Interviewer: The target is a YtkA-like domain-containing protein from Silvibacterium bohemicum, possibly just one domain of it: MVNASLLLLAEALAMTACHRTRPIDDAGISIQQRITPQPPRVGPASVAIQLSDAAARPVEAVRITVEADMSHPGMSPVFAEARKEKPGDYLATLNLNMGGDWVVLTHVELPGGKKLERQMDLRGVASR

The starting binder is a nanobody of 112 residues: EVQLVESGGGLVQAGGSLRLSCVASGIISDGTPMAWYRQPPGNERDWVATIFRRRINYADSVKGRFTVSRDNAKNTLYLQMNSLEPEDTATYYCWDPFSSIWGQGTLVTVSS

Folding the sequences together gives this model.
């Protein structure tokens, strides 16, 4: 059973190699992001952001702004500016000030003025 | 380092209009989120509105009456306040979400 999958693994390895390819937006830039802690809670949350091109080389941004919006209307958005940790790697600290559902929008501004966005949904942020 | 200076406050009758300005000492752009807050006498600061790129969010209490705009060439954020009510009496502040420093603000008094 597993060894029969090895002959398909030549094609599956090609599919596995495609799985290693990061999602690429219209600008040919991959934006990967992860939030800590998991699961998220009220309080500070770290958003790690990785930018790379189609050749997996690090990409430099002019500015990265992380915006968090609650699903409740009339509530203030929360913003954080990401700081470069090393080429292509950025870190922001969001202050999630209420429990519930949040939408996190990562706004990337590239040299030359191109702007990219990536959404991440945070469901059920726990109260303290 | 960016300094923010609010102006345009004053005394106005209920139902009237007033436009506040906030001049930044540094360069602002569409990628700079900016906000208006207000502090009613004896109360904590309340969020009024936020502008980021082309999107503006308003507190429910001011939606439909207040309008935010900015002029990046003048490094200026505006708050147009229409249909003013006595409950709008407050010191108004503009705010860079990454700033830890509040300015003096500009006082708006709405008489009944």
């Amino acid at each position: 059973m597993v060894n029969a999958s090895l002959l398909l693994l030549a094609e599956a390895l090609a599919m596995t190699a495609c799985h290693r390819t990061r999602p690429i937006d219209d600008a040919g830039i991959s934006i990967q992001q992860r939030i800590t802690p998991q699961p998220p809670r009220v309080g500070p949350a770290s958003v790690a952001i990785q930018l790379s091109d189609a050749a997996a080389r690090p990409v430099e941004a002019v500015r990265i702004t992380v915006e968090a919006d609650m699903s409740h209307p009339g509530m203030s958005p929360v913003f954080a500016e990401a700081r470069k940790e090393k080429p292509g790697d950025y870190l922001a600290t969001l202050n999630l000030n209420m429990g519930g559902d949040w939408v996190v929008l990562t706004h990337v501004e590239l040299p030359g003025g191109k702007k990219l966005e990536r959404q991440m949904d945070l469901r059920g942020v726990a109260s303290r | 380092e960016v300094q923010l200076v609010e102006s345009g406050g004053g005394l106005v009758q209920a139902g009237g209009s007033l436009r506040l300005s906030c001049v930044a000492s540094g360069i602002i752009s569409d990628g700079t989120p900016m906000a208006w807050y207000r502090q009613p006498p004896g109360n904590e600061r309340d969020w009024v509105a936020t502008i980021f790129r082309r999107r503006i969010n308003y507190a429910d209490s001011v939606k439909g009456r207040f309008t935010v705009s900015r002029d990046n060439a003048k490094n200026t954020l505006y708050l147009q306040m229409n249909s003013l009510e006595p409950e709008d009496t407050a010191t108004y502040y503009c705010w860079d979400p990454f700033s830890s420093i509040w300015g003096q603000g500009t006082l708006v008094t709405v008489s009944s």

Where do they meet?

Designer: On a face of the target formed by strand residues, including Arg63, Thr65, Glu67, Asp69, Phe79 and His107, and a loop from Gly74 to Pro77. The nanobody brings its three CDR loops and framework Trp47. Numbering runs sequentially along each chain, without an antibody scheme. All the structures and changes in binding here are computed, not measured.

Interviewer: The first step is R53Q/N57F, both in CDR2. What happens?

Designer: The pair ranks better and is carried forward. The binder's Arg53 hydrogen-bonds to the target's His107 but sits near another positive charge, the target's Lys115. Gln53 only grazes His107 and removes that like-charge pairing. Phe57 offers the target's Pro77 a broader nonpolar face than asparagine does, and the binder's Thr50 now touches Pro77 too. Either mutation could be responsible.

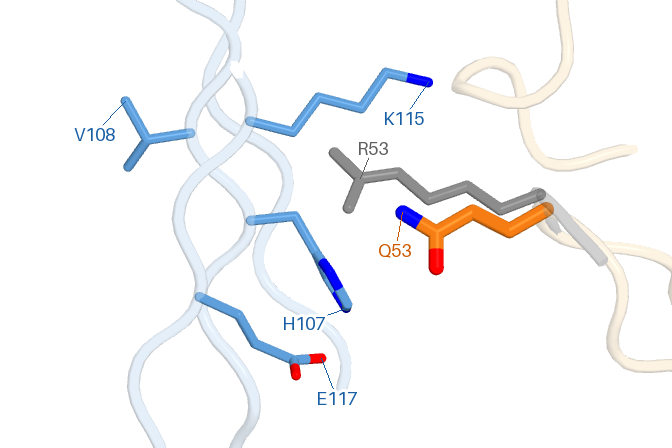
R53Q beside the target's His107 and Lys115, with the old side chain gray, the new one orange and target residues blue. In every panel, a dashed line is a polar contact in that particular model; the text follows the consensus of the predictions, so the two can differ.

Interviewer: What about G31D/F52S, in CDR1 and CDR2?

Designer: That is a large predicted loss. Gly31 only brushes the target, whereas Phe52 lies against its Thr65, Phe79 and His107. Serine would leave much of that space empty, but the variant has no reliable pose, and this step cannot separate the two mutations.

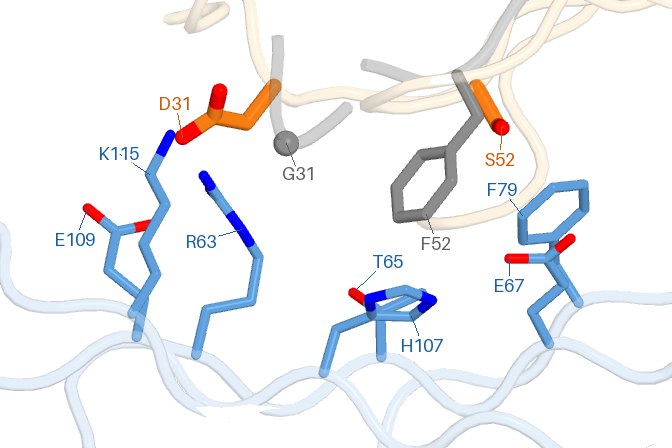
G31D/F52S laid onto the earlier design's pose, near the target's Arg63, Thr65, Phe79 and His107.

Interviewer: And F98L, in CDR3?

Designer: It is predicted to bind better, so it joins the best design so far. Leu98 keeps the phenylalanine's contacts with the target's Phe79, Ala80 and Glu81, and adds Thr65. A branched hydrophobic side chain may fit this patch more closely than a flat ring.

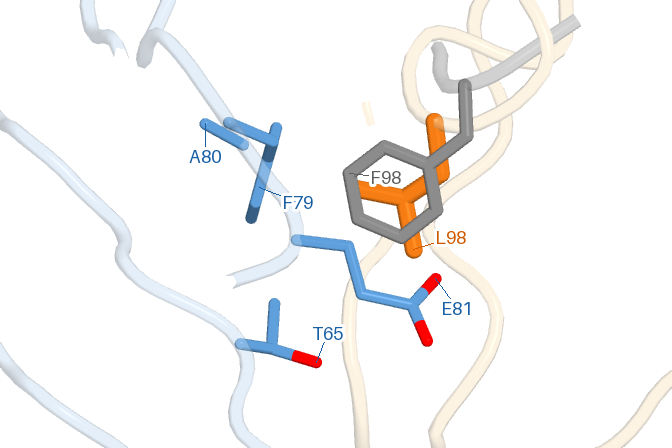
F98L with the target's Thr65, Phe79, Ala80 and Glu81.

Interviewer: What does G31Q do in CDR1?

Designer: It ranks about the same, and Gly31 stays. Glycine just reaches the target's Arg63, while glutamine extends to rest against its Lys115. Touching a flexible surface lysine may simply be worth little.

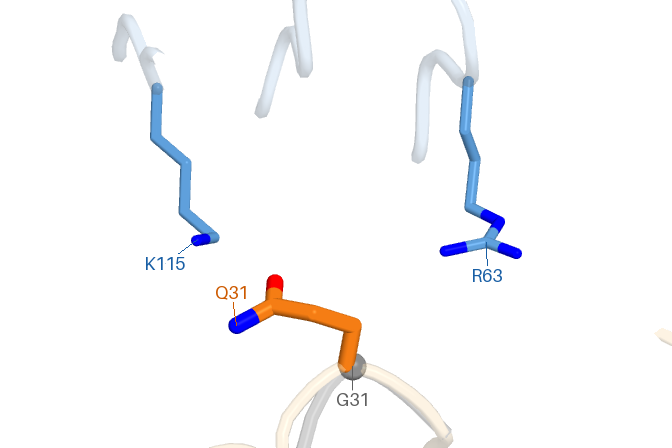
G31Q near the target's Arg63 and Lys115.

Interviewer: How does R55P fare in CDR2?

Designer: It is much less likely to bind, by the model. The binder's Arg55 forms salt bridges with the target's Glu67 and Asp69, and proline makes no lasting contact. It has neither the charge nor the reach to serve that acidic pair, which probably explains the drop.

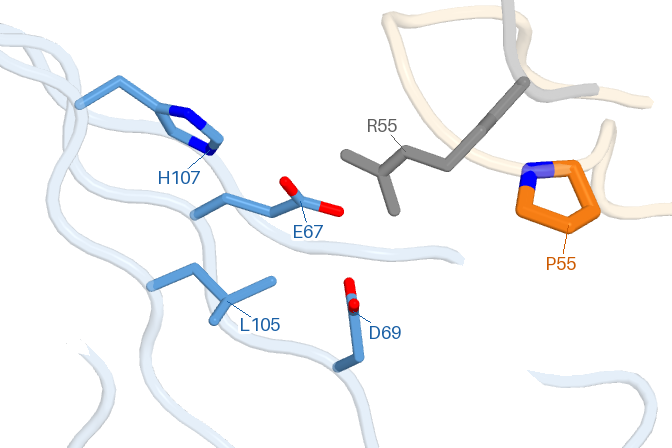
R55P opposite the target's Glu67 and Asp69.

Interviewer: What comes of P33Y, in CDR1?

Designer: It ranks far worse. The binder's Pro33 sits against the target's Phe79, and with tyrosine there is no dependable pose to inspect. Proline is compact and restricts the backbone, so its fit, its hold on the loop, or both may matter.

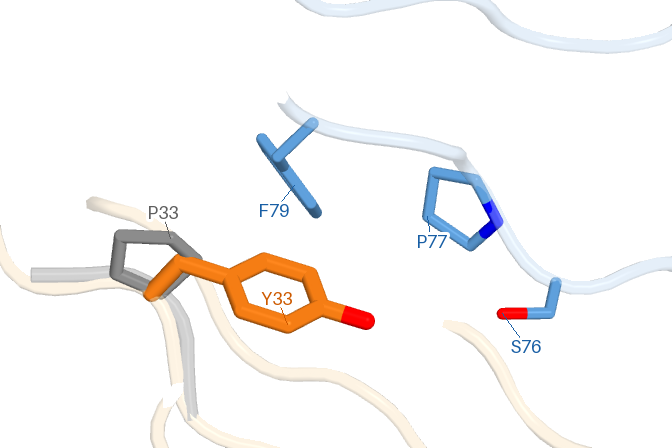
P33Y laid onto the earlier design's pose, by the target's Pro77 and Phe79.

Interviewer: Suppose CDR2 and CDR3 change together, with R55G/P97G?

Designer: The result is a large predicted loss, with no trustworthy pose. The glycines remove the side chain that bridges the target's Glu67 and Asp69, and a proline that touches its Phe79. They may also loosen both loops. Since replacing Arg55 is already costly alone, this says little about Pro97.

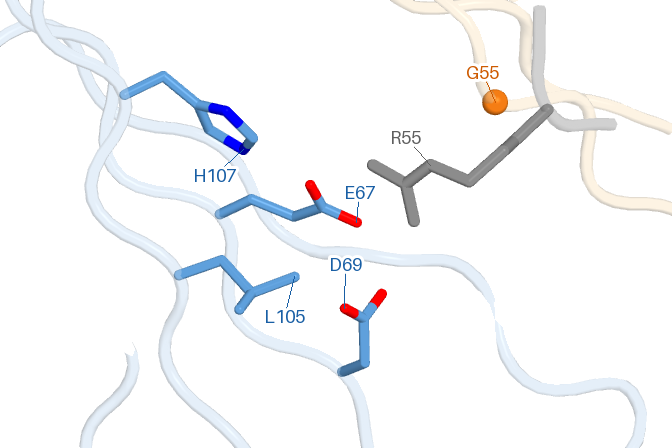
The R55G mutation of this pair, near the target's Glu67 and Asp69.

Interviewer: What if position 52 changes alone, with F52I?

Designer: That is predicted to bind far worse. In the best design so far, Phe52 touches the target's Glu67, Phe79 and His107. Isoleucine keeps the last two but loses Glu67, and a new contact between the binder's Phe57 and the target's Asp69 does not compensate. Being hydrophobic seems insufficient here; the ring's shape and reach probably count.

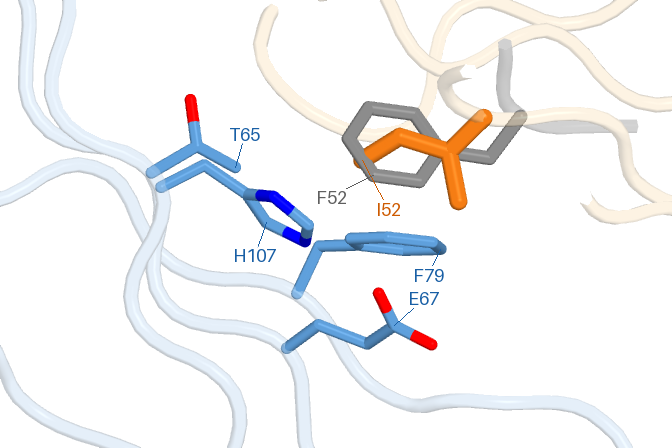
F52I among the target's Thr65, Glu67, Phe79 and His107.

Interviewer: Back in CDR1, what about P33T?

Designer: It ranks far worse, and the proline stays. Pro33's contact with the target's Phe79 gives way to an uncertain pose. Threonine is close to proline in size, so bulk alone cannot explain both mutations here. The ring's nonpolar surface or its backbone constraint is a likelier requirement.

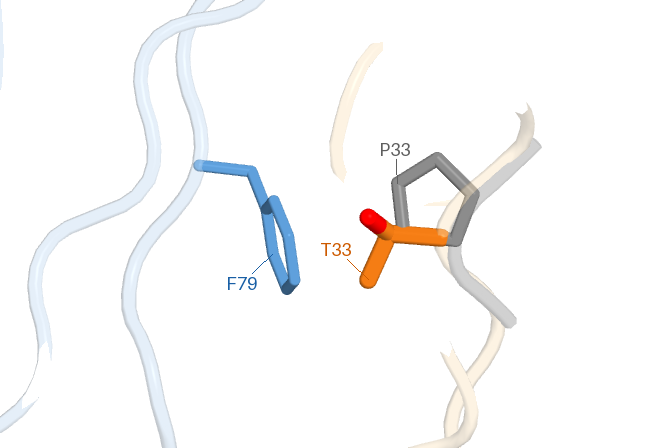
P33T laid onto the earlier design's pose, next to the target's Phe79.

Interviewer: And its neighbour, with T32D?

Designer: That gives a predicted gain and is kept, alongside R53Q/N57F/F98L. Thr32 has no consistent contact with the target, whereas Asp32 forms a salt bridge with the target's Arg63. An idle position now supplies a complementary charge, the likely source of the gain.

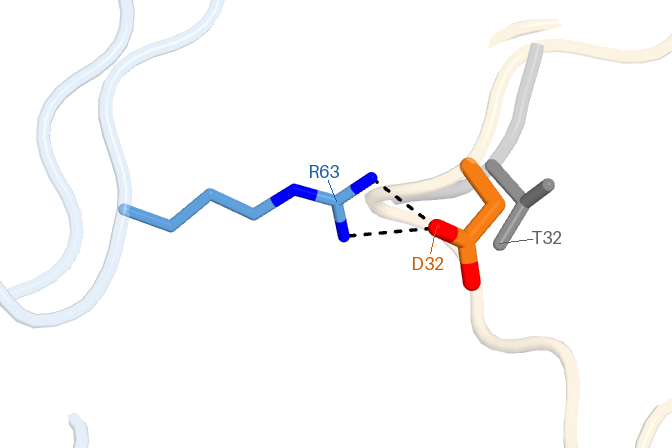
T32D with the target's Arg63.

Interviewer: What does an acid do one position earlier, with G31E?

Designer: The ranking is essentially unchanged, so it is not adopted. Gly31 hydrogen-bonds through its backbone to the target's Arg63. Glu31 instead lies against the target's Lys115 and forms a salt bridge with it. One interaction may just be replacing another.

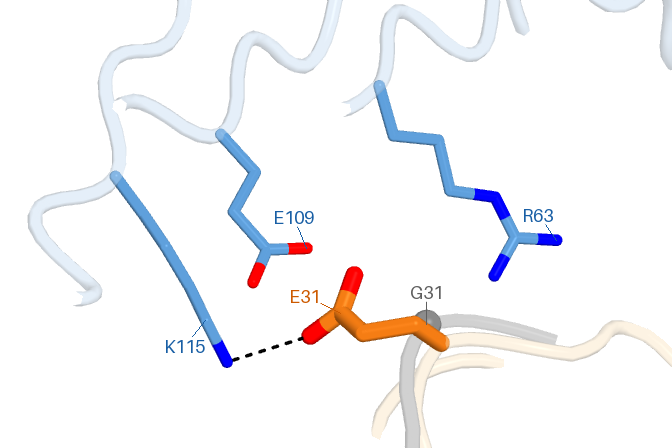
G31E near the target's Arg63, Glu109 and Lys115.

Interviewer: How about S29W/P33F, both in CDR1?

Designer: The pair is far less likely to bind, by the model. The binder's Ser29 makes only glancing contact with the target's Arg63, while Pro33 rests on its Phe79. The variant cannot be placed with confidence. Earlier steps make the loss of proline a sufficient suspect, leaving the tryptophan's effect unknown.

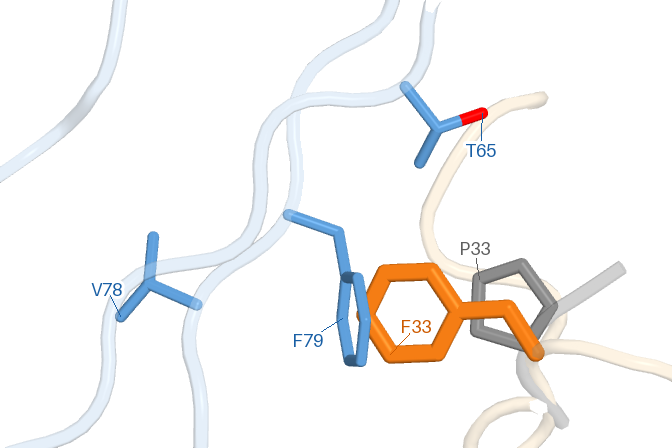
The P33F mutation of this pair, laid onto the earlier design's pose near the target's Thr65, Val78 and Phe79.

Interviewer: What happens with two tyrosines in CDR2, F52Y/R55Y?

Designer: They rank worse. Tyr52 holds on to the target's Phe79 and His107 but gives up Thr65 and Glu67. Tyr55 makes no stable contact, so the salt bridges to Glu67 and Asp69 disappear. The binder's Leu98 also loses the target's Thr65. The missing charge plausibly contributes, but the cost cannot be divided between the mutations.

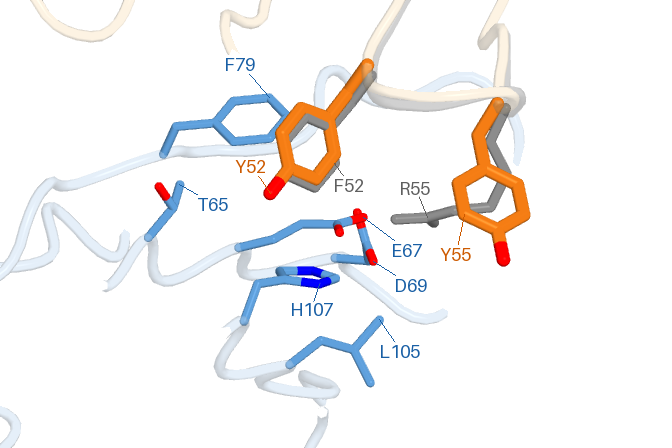
F52Y/R55Y with the target's Thr65, Glu67, Asp69, Phe79 and His107.

Interviewer: And R55W by itself?

Designer: It brings a large predicted loss. Tryptophan is big but uncharged, so it cannot reproduce the salt bridges to the target's Glu67 and Asp69, and no convincing pose emerges. Every replacement of Arg55 so far removes the positive charge, which appears to be what this spot needs.

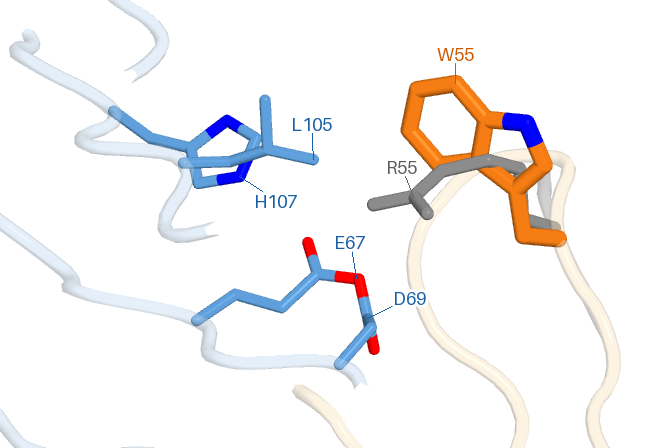
R55W near the target's Glu67, Asp69 and His107.

Interviewer: What does P33Y do now that Asp32 is beside it?

Designer: Once more it is predicted to bind far worse. The proline that touches the target's Phe79 is gone, and the pose is again unreliable. The neighbouring aspartate does not rescue it.

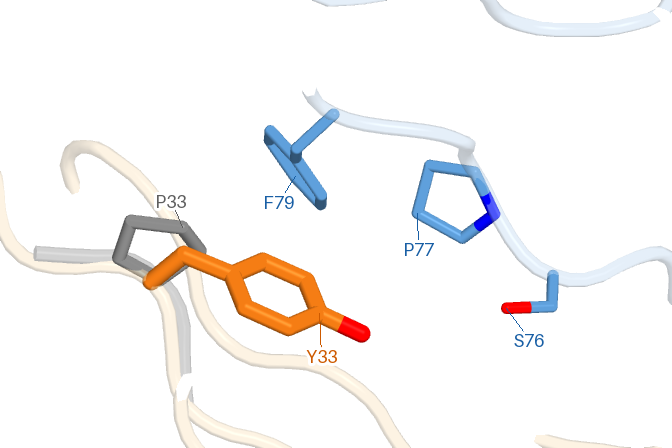
P33Y in the Asp32 design, laid onto the earlier pose by the target's Pro77 and Phe79.

Interviewer: What about T50I/L98Y, in CDR2 and CDR3?

Designer: That combination ranks far worse. Ile50 touches the target's Pro77 and Phe79, as threonine does. Tyr98 hydrogen-bonds to the target's Thr65 and keeps Ala80 and Glu81, but leaves Phe79. Elsewhere, the binder's Trp47, Phe52 and Pro97 lose the target's Gly74, Glu67 and Phe79, respectively. Such scattered losses suggest the nanobody shifts, though either mutation could cause that.

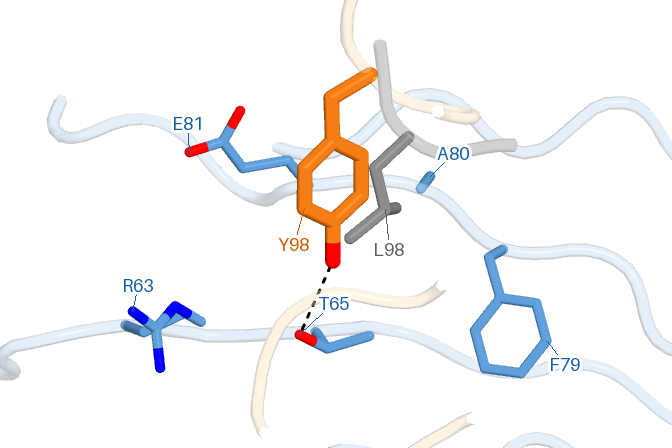
The L98Y mutation of this pair, with the target's Thr65, Phe79, Ala80 and Glu81.

Interviewer: How does G31D fare alone?

Designer: There is no appreciable predicted change, and glycine is retained. Asp31 keeps the backbone hydrogen bond to the target's Arg63 and adds a salt bridge to its Lys115, but sits near its negatively charged Glu109. Attraction and repulsion may cancel. This also points to F52S as the main problem in the earlier G31D/F52S step, although the surrounding design has changed.

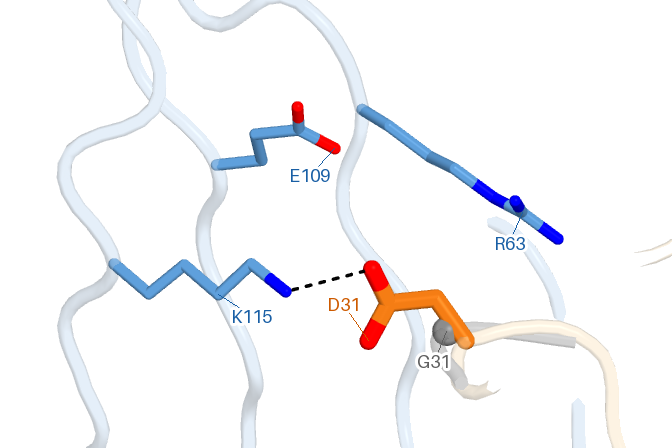
G31D among the target's Arg63, Glu109 and Lys115.

Interviewer: And L98S, in CDR3?

Designer: It is much less likely to bind, by the model. Leu98 covers the target's Thr65, Phe79, Ala80 and Glu81, while serine scarcely reaches Glu81. A small polar side chain probably leaves too much of the patch uncovered.

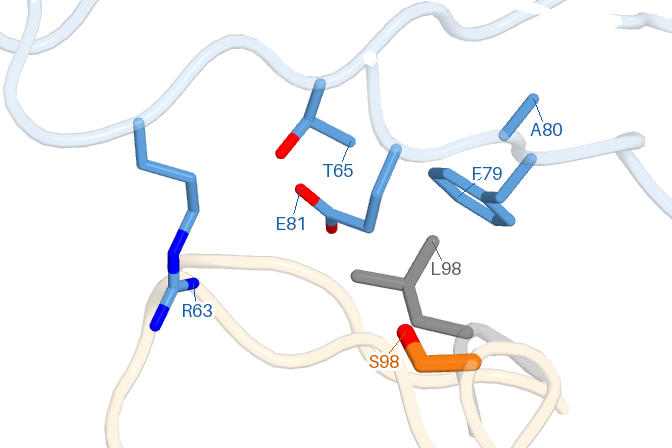
L98S facing the target's Thr65, Phe79, Ala80 and Glu81.

Interviewer: Which design comes out best overall?

Designer: The one carrying T32D/R53Q/N57F/F98L. It ranks far better than the start, and its predicted interface is confident. Its sequence is: EVQLVESGGGLVQAGGSLRLSCVASGIISDGDPMAWYRQPPGNERDWVATIFQRRIFYADSVKGRFTVSRDNAKNTLYLQMNSLEPEDTATYYCWDPLSSIWGQGTLVTVSS

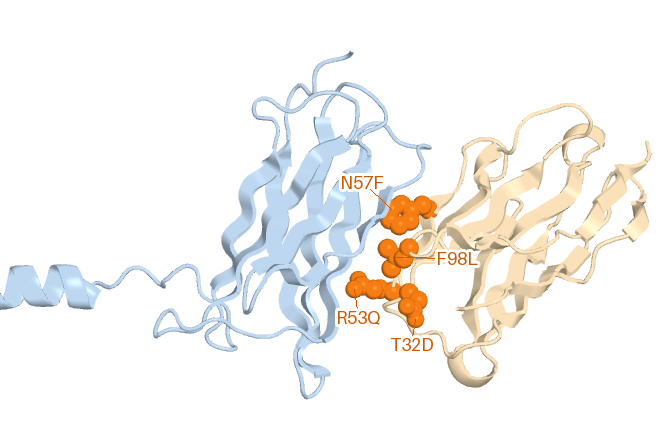
The whole final complex, with the target pale blue, the binder pale orange and the side chains that differ from the start as orange spheres.

Interviewer: So what does this target want from a binder?

Designer: The predictions favor close packing around the target's Phe79, supplied by the binder's Pro33, Thr50, Phe52, Pro97 and Leu98. The evidence is clearest for proline at 33, phenylalanine at 52 and a medium-sized hydrophobic residue, leucine, at 98. Thr50 and Pro97 are never changed alone.

They also favor matched charges around that core: the binder's Arg55 for the target's Glu67 and Asp69, and its Asp32 for the target's Arg63. Neutral Gln53, hydrogen-bonded to the target's His107 in the final model, and Phe57, on the target's Pro77, are supported only as a pair. The binder's Trp47 covers the target loop from Gly74 to Pro77, but is untested.

The changes to avoid are replacing Pro33, removing the charge at 55 or the ring at 52, and shrinking 98 to serine. Position 31 tolerates glutamine or an acid, but reaching the target's Lys115 from there brings no predicted gain.